The surface that the binder came to cover was made of helices, strands and loops, with nonpolar side chains lying beside polar and charged ones. It belonged to a polyhydroxyalkanoic acid system protein from Planctomycetota, or possibly one domain of it.

Target sequence: MPSLTVAVPHALGRQEATGRLKEQFDHVKGRFGNEVSDLVQQWDGDLLSFGFKTFGIRIQGTVASGESEVKVTAELPYAAMLFRGAIEKQVRGELEKILA

The 85-residue minibinder began as: NKVKKKIKKIKKKFKKKVEKLIKKIEKKIEEEEKENGEGGEDSLARLFLTIIMIVAAAEQVWDEFMKAIRKVLKEEEGEEEEEEQ

Predicted complex (target, then binder):
């Protein structure tokens, strides 16, 4: 399965970045129960491993908080990779909002 | 050269179909947000919605797109005409 990687710089430090991401994922759990199934998140320190199913397709990836950047890796089907640029832009934009 | 142009047209049709499906999904999500009273910004939720919309729309038309590409490649082995509509 092809993968997409986006790195977003920040000035928060590792602990604050992880804290904000944890808050955001807590909000997601209750909101998307109807659009996705089997939403899984697993934190190992500052590394999140996530996975979910939508429209019969499994999406999974990681979010790693570093001292000065957050790096997201997502595994996407080949059809979605045709829109890789748009997905990267959206990932970067939304993470920039979180990490501002 | 002719093969590139045919593939470009097929890719354009695929993108248009995907964009239409994304707009339908986007409208449905906006209606659900109004019903739930969520009108504010939730950056991670918007990210998941965007990924879900693109993946769903692209996968719905992927098989049709690949069939069209394979047909063009077979036709160029035996003939050299026509653009699809």
């Amino acid at each position: 399965m092809p993968s997409l990687t986006v790195a977003v710089p920040h000035a928060l430090g590792r602990q604050e970045a992880t804290g904000r991401l944890k808050e955001q994922f807590d909000h997601v759990k209750g909101r998307f129960g109807n659009e996705v199934s089997d939403l899984v998140q697993q934190w190992d320190g500052d590394l999140l491993s996530f996975g979910f199913k939508t429209f019969g397709i499994r999406i999974q990836g990681t979010v790693a908080s570093g001292e000065s950047e957050v790096k997201v890796t997502a595994e996407l089907p080949y059809a979605a990779m045709l829109f890789r640029g748009a997905i990267e832009k959206q990932v970067r934009g939304e993470l920039e909002k979180i990490l501002a | 050269n002719k093969v590139k142009k045919k593939i470009k047209k097929i890719k354009k049709k695929f993108k248009k179909k995907v964009e239409k499906l994304i707009k339908k999904i986007e409208k449905k999500i906006e209606e659900e947000e109004k019903e739930n009273g969520e009108g504010g910004e939730d950056s991670l939720a918007r990210l998941f919605l965007t990924i879900i919309m693109i993946v769903a729309a692209a996968e719905q038309v992927w098989d049709e797109f690949m069939k069209a590409i394979r047909k063009v490649l077979k036709e160029e082995e035996g003939e050299e005409e026509e653009e699809e509509q």

All structures and binding effects here were model predictions, and experiments might show something different. Each step was compared with the reference, the best design up to that point. The first reference was the starting design, which could not be placed on the target with confidence.

Step 1 made the changes V18A and E33Y in the binder's first helix, and the result was superior by the score. A pose emerged in which the binder's Ala18 lay against the target's Phe83 and its Tyr33 against the target's Arg31. A smaller side chain may have let the helix approach, and a tyrosine ring can shelter an arginine, but there were no reliable earlier contacts to compare. Both changes were carried forward.

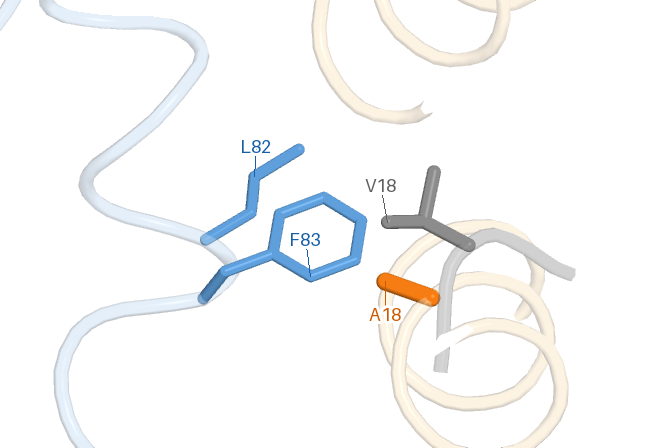
V18A near the target's Leu82 and Phe83, with the old binder laid onto the new pose; in close-ups the old side chain is gray, the new one orange and target residues blue. In every panel, a dashed line is a polar contact in that particular model; some don't hold up in repeat predictions, and the text doesn't count them.

Step 2 combined S43E, L47K and V55F in the second helix and was far inferior by the score, so the reference stood. No dependable pose remained. The binder's Ser43 had hydrogen-bonded to the target's Glu94, Leu47 had touched the target's Val91, and Val55 had met the target's Ile57. An acid facing an acid, a charge on a nonpolar contact and a bulky ring were all plausible causes.

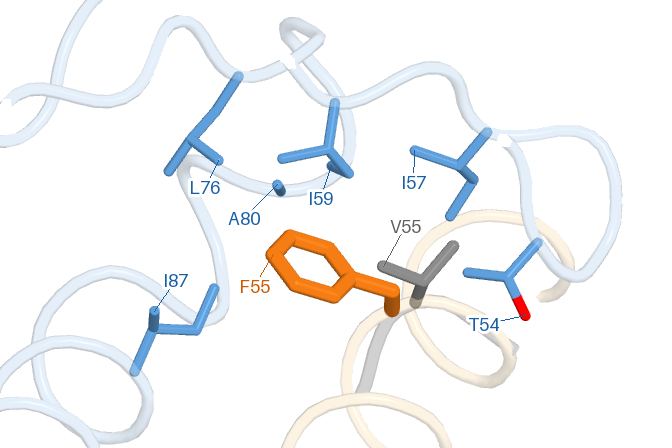
V55F among the target's Thr54, Ile57, Ile59, Leu76, Ala80 and Ile87.

With A45S and I52F, step 3 came out about level by the score, and neither change was kept. The binder's Ser45 touched the target's Phe32 as alanine had. At binder position 52, the ring kept isoleucine's contacts with the target's Thr54 and Phe55 but lost Val36, so the extra bulk reached nothing new.

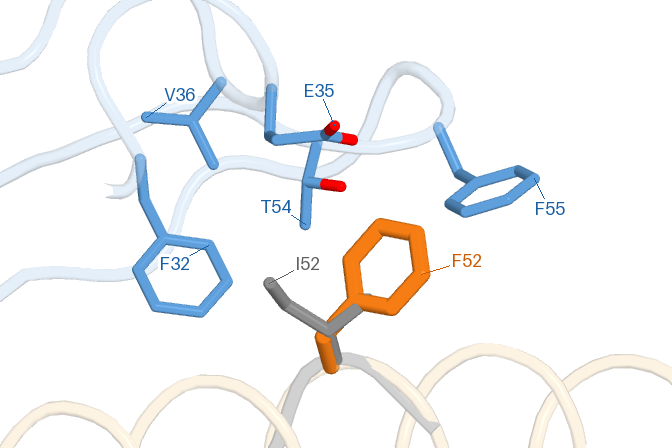
I52F beside the target's Phe32, Val36, Thr54 and Phe55.

Step 4 brought D42N, L44I and I54F, giving a design far superior by the score. In the binder's loop, Asn42 gave up aspartate's salt bridge to the target's Arg31 and hydrogen-bonded to the backbone of the target's Gln24. The binder's Ile44 kept leucine's contacts with the target's Gln24, Phe25 and Val28 and added Ile98, while its Phe54 added the target's Ala86 to Phe83 and Ile87.

The binder's Phe48, Ile51 and Ile52 also gained contacts on the target's strands. Fuller nonpolar packing probably helped, though no single change could be credited. All three entered the reference.

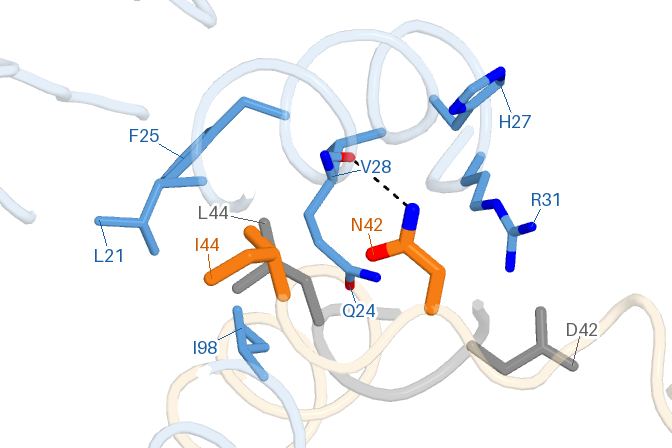
L44I and D42N near the target's Gln24, Phe25, Val28, Arg31 and Ile98.

Step 5, A45L with T50I, proved inferior by the score and was set aside. The binder's Leu45 reached the target's Phe32 as well as Arg31, which alanine had already touched. Its Ile50 met the target's Gln90 as threonine had, but without a hydroxyl to suit that polar neighbor. The binder's Phe48 also slipped off the target's Phe50, so the cost may have been partly indirect.

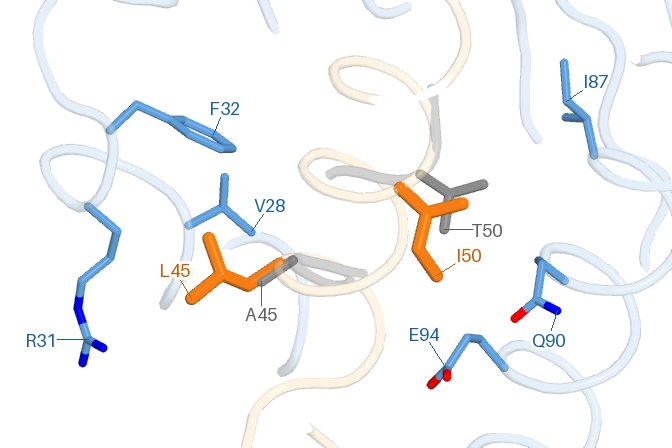
A45L and T50I with the target's Arg31, Phe32 and Gln90.

The changes in step 6 were A18S, I22F and E59N, and by the score they left the design far inferior. The binder's Ser18 and Phe22 kept their predecessors' contacts around the target's Phe83, while Asn59 only grazed the target's Ile57, where glutamate had rested. Contacts with the target's Phe50 and Phe52 disappeared. A hydroxyl and a larger ring beside the target's Phe83 may have shifted the fit. None was retained.

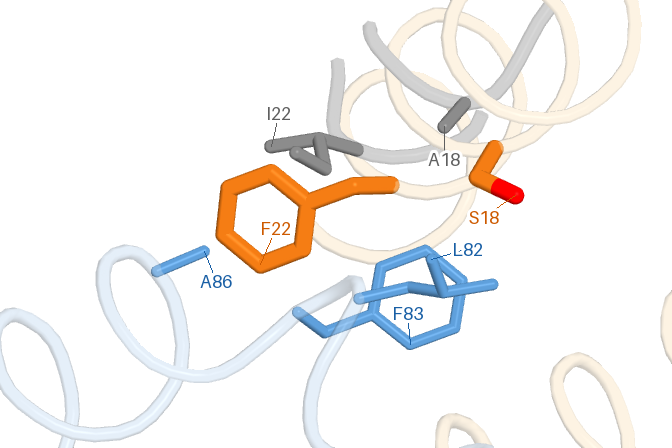
I22F and A18S beside the target's Leu82, Phe83 and Ala86.

Step 7 tried L21E, E26Q and R46F, which were together inferior by the score and were dropped. The binder's Glu21 largely lost leucine's contact with the target's Phe83, and its position 26 stayed marginal. Its Phe46 still touched the target's Glu94 but could not form arginine's salt bridge, and the hydrogen bonds from the side chains of binder residues Asn42 and Ser43 vanished too. Losing these polar anchors probably outweighed removing a positive charge near the target's Lys97.

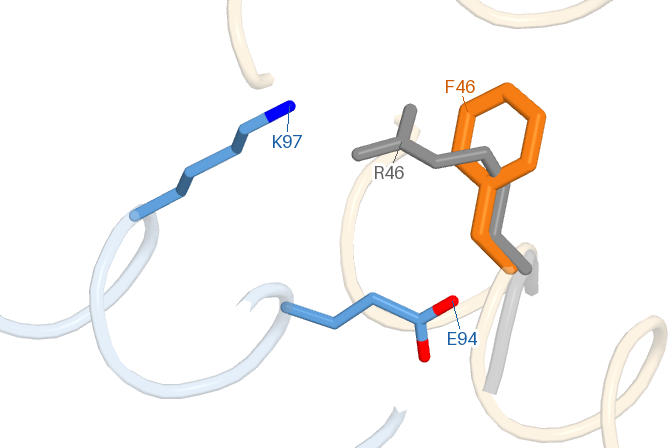
R46F facing the target's Glu94 and Lys97.

S43A, A45V and R46E followed in step 8, again inferior by the score, leaving the reference unchanged. The binder's Ala43 lacked the hydroxyl that had bonded to the target's Glu94. Its Glu46 gained a salt bridge to the target's Lys97 but brought a like charge close to Glu94. Although the binder's Val45 added the target's His27 and Phe32, the result suggested that Glu94 was the more useful charge to satisfy.

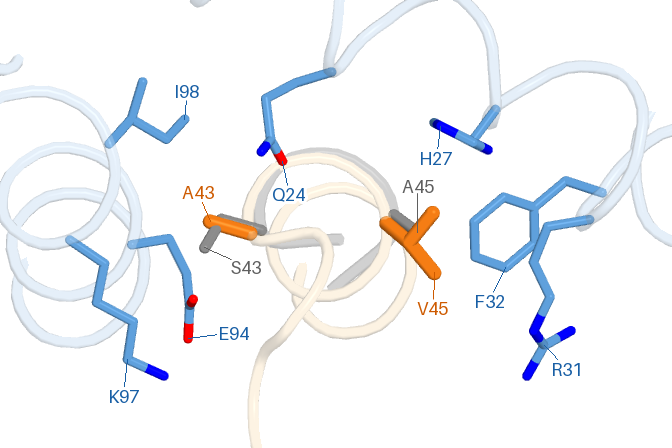
S43A and A45V with the target's Gln24, His27, Arg31, Phe32 and Glu94.

Step 9 paired N36R with A45L and was superior by the score. Late in the binder's first helix, Asn36 had made no lasting contact, whereas the long, positive Arg36 formed a salt bridge with the target's Glu35 and hydrogen-bonded to the backbone of the target's Arg31. The binder's Leu45 lay on the target's Phe32, where alanine had met Arg31. Since A45L had also appeared in step 5, arginine seemed the likelier contributor, though it was not tested alone. Both were adopted.

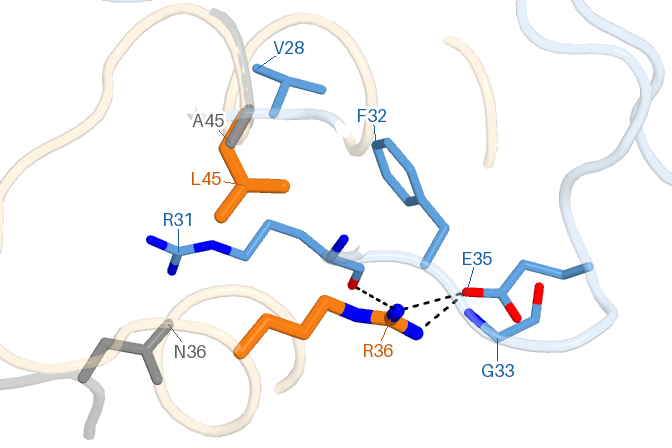
A45L and N36R near the target's Arg31, Phe32 and Glu35.

In step 10, L21F, I22M and F54W produced a design far inferior by the score, which was discarded. The binder's Trp54 kept phenylalanine's contacts and added a hydrogen bond to the target's Gln90. However, its Phe21 lost leucine's faint touch on the target's Phe83, its Met22 lost isoleucine's packing on the target's Phe83 and Ala86, and its Ile25 came away as well. The larger rings may have pushed the first helix off this patch.

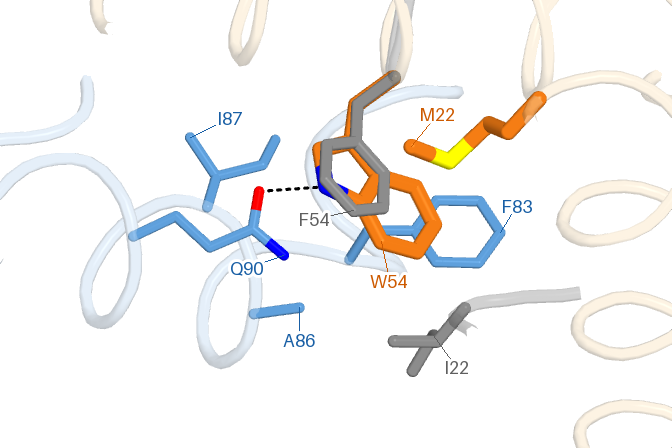
F54W and I22M around the target's Phe83, Ala86, Ile87 and Gln90.

Step 11 introduced A56K and F65M; superior by the score, this design became the reference. The binder's Lys56 touched the target's Phe55 as alanine had, perhaps laying its longer carbon chain along the ring. Binder position 65 had no steady target contact before or after. The binder's Ala57 regained the target's Phe83, but other contacts were lost, and the interface offered no clear explanation.

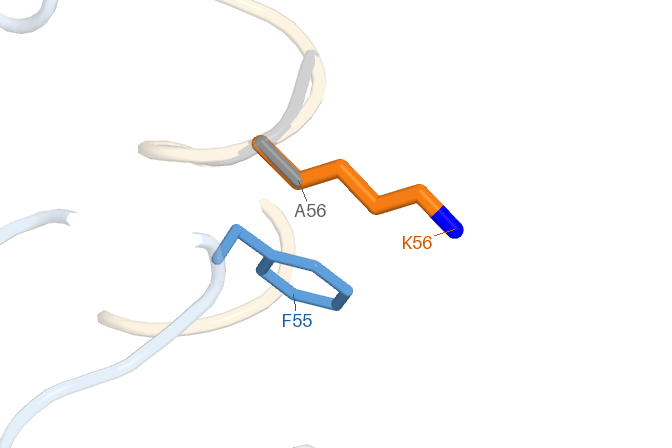
A56K beside the target's Phe55.

Step 12 made I22T and N42D, was inferior by the score, and was not kept. The binder's smaller, more polar Thr22 only brushed the target's Phe83 and Ala86, which isoleucine had covered. Its Asp42 traded the hydrogen bond to the backbone of the target's Gln24 for the earlier salt bridge with Arg31. This agreed with step 4 in favoring asparagine, although the thinner packing could also have been responsible.

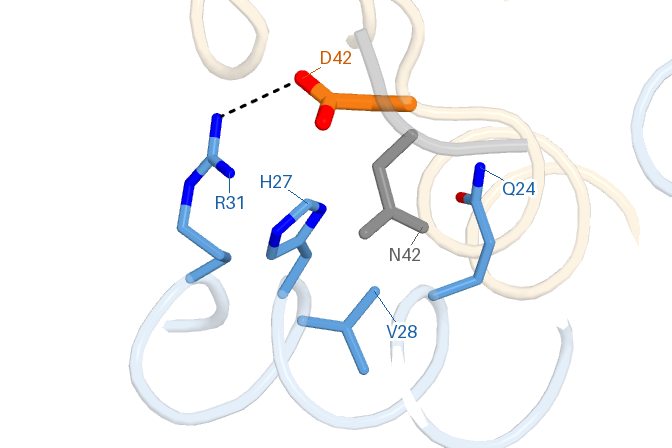
N42D near the target's Gln24, His27, Val28 and Arg31.

For step 13 the changes were T50I and V55L, a pair that was inferior by the score and went no further. The binder's Ile50 stayed on the target's Gln90, while its Leu55 left valine's partner, the target's Pro77, for Thr54 and Ile59. Farther away, the binder's Arg36 lost its hydrogen bonds to the target's Arg31, and its Ile25 left the target's Phe83. Extra bulk on the second helix may have displaced the first.

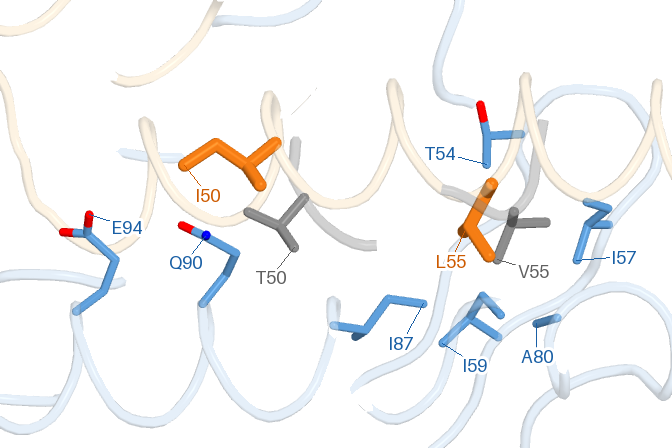
V55L and T50I with the target's Thr54, Ile59 and Gln90.

R36D and E59Y made step 14 far inferior by the score, and the reference held. The binder's Asp36 lost every steady contact arginine had made, as might be expected of a short acid where the partner had been the target's Glu35. Its Tyr59 added the target's Pro77 and Ala79 to Ile57, but any benefit from that wider contact evidently fell short.

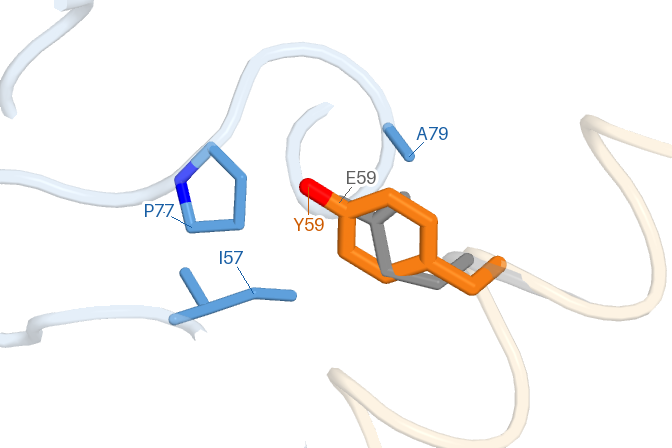
E59Y against the target's Ile57, Pro77 and Ala79.

Step 15 tested I52L and V61L, which were inferior by the score and were abandoned. The binder's Leu52 kept the target's Phe32, Val36 and Thr54 but lost Phe52 and Phe55, and its Leu61 moved from valine's partner, the target's Leu82, to Phe83. Both sites stayed nonpolar, so shape probably mattered: isoleucine and valine branch closer to the backbone than leucine does.

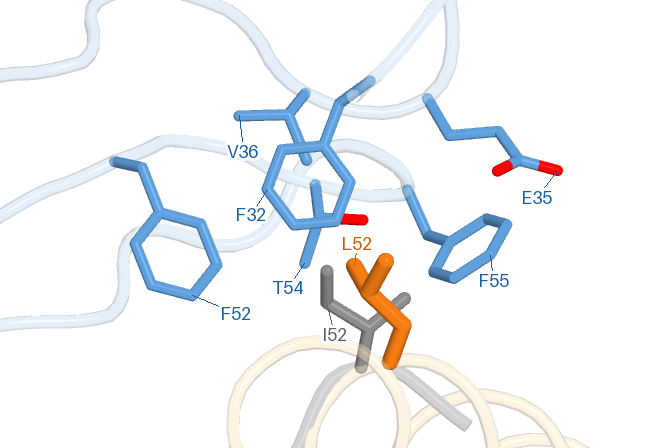
I52L among the target's Phe32, Val36, Phe52, Thr54 and Phe55.

Step 16 combined K15L with T50I and V55L. By the score it was far inferior, and the reference remained. The binder's Leu15 just reached the target's Leu82, where lysine had made no steady contact. Its Ile50 again met the target's Gln90, its Leu55 added the target's Ile59 to Pro77, and the first helix lost its holds as in step 13. Only K15L separated the two steps, so it appeared to deepen the loss, perhaps by leaving a greasy side chain exposed.

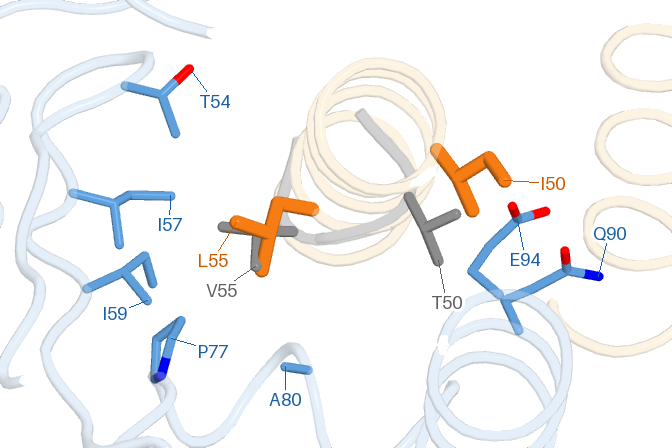
V55L and T50I with the target's Ile59, Pro77 and Gln90.

Step 17, comprising R36E, G39F and A58V, was far inferior by the score and was rejected. The binder's Glu36 lost arginine's salt bridge and hydrogen bonds, only skimming the target's Arg31. Its Phe39 covered the target's Arg31 and Phe32, which glycine could scarcely do, and its Val58 added the target's Ala80 to Ala79 and Phe83. As in step 14, added packing did not seem to offset an acid at binder position 36.

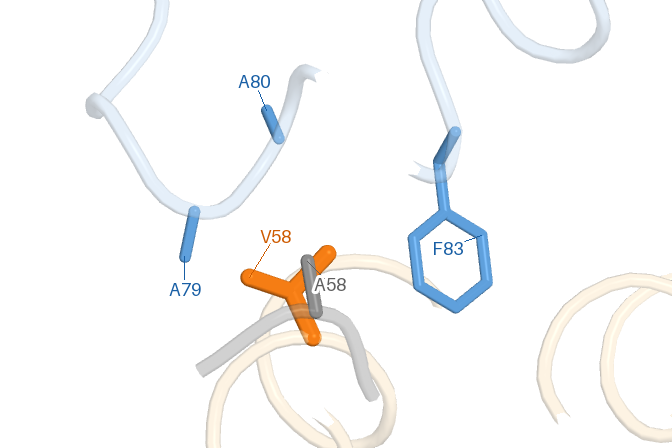
A58V near the target's Ala79, Ala80 and Phe83.

Step 18 made S43K and F54V, with a result far inferior by the score, so neither was kept. The binder's Lys43 lost serine's hydrogen bond to the target's Glu94, formed no salt bridge in exchange, and lay against the target's similarly charged Lys97. Its Val54 kept the target's Phe83 and Ile87 but no longer reached Ala86. Either loss could have weakened the predicted binding.

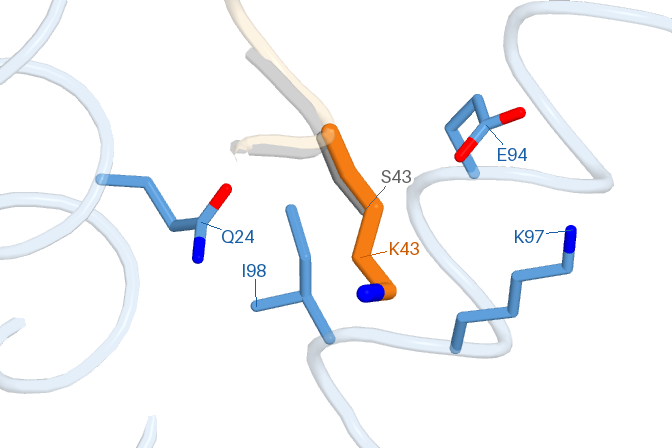
S43K with the target's Gln24, Glu94, Lys97 and Ile98.

The best design overall was that of step 11, carrying V18A, E33Y, N36R, D42N, L44I, A45L, I54F, A56K and F65M. It was far superior to the start by the score, and its interface was predicted with confidence.

Final sequence: NKVKKKIKKIKKKFKKKAEKLIKKIEKKIEEEYKERGEGGENSILRLFLTIIMFVKAAEQVWDEMMKAIRKVLKEEEGEEEEEEQ

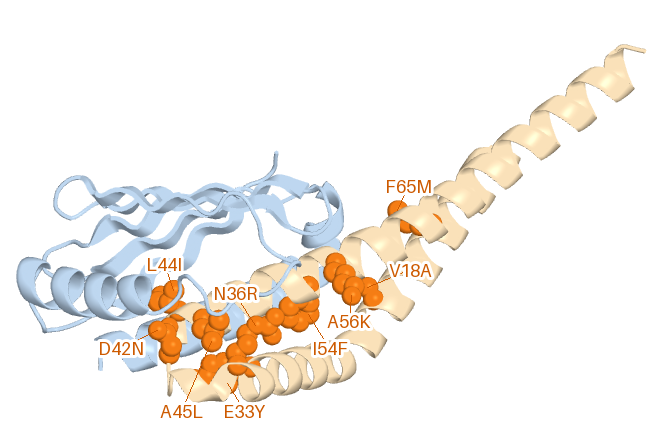
The whole final complex, with the target pale blue, the binder pale orange and side chains that differ from the start as orange spheres.

For this target, the predictions favored a closely fitted nonpolar core, supplied mainly by the binder's second helix. The binder's Ile44, Leu45, Phe48 and Ile52 covered the region around the target's Phe25, Val28, Phe32 and Phe52, while its Leu47 met the target's Val91 and Leu95. The target's Phe83 was surrounded by the binder's small Ala18 and Ala58, branched Ile22 and Ile25, and aromatic Phe54. Valine appeared to suit binder positions 55 and 61.

Around that core, the predictions favored specific polar partners: binder Arg36 for the target's Glu35 and Arg31 backbone, binder Asn42 for the target's Gln24 backbone, and binder Ser43 and Arg46 for the target's Glu94. They disfavored designs with acids at binder positions 36, 43 or 46, lysine at 43 or 47, isoleucine in place of Thr50, or leucine at the barely engaged position 15. Because the changes came in groups, most of these preferences remained inferences, but bulk that gained one contact while loosening established ones repeatedly fared poorly.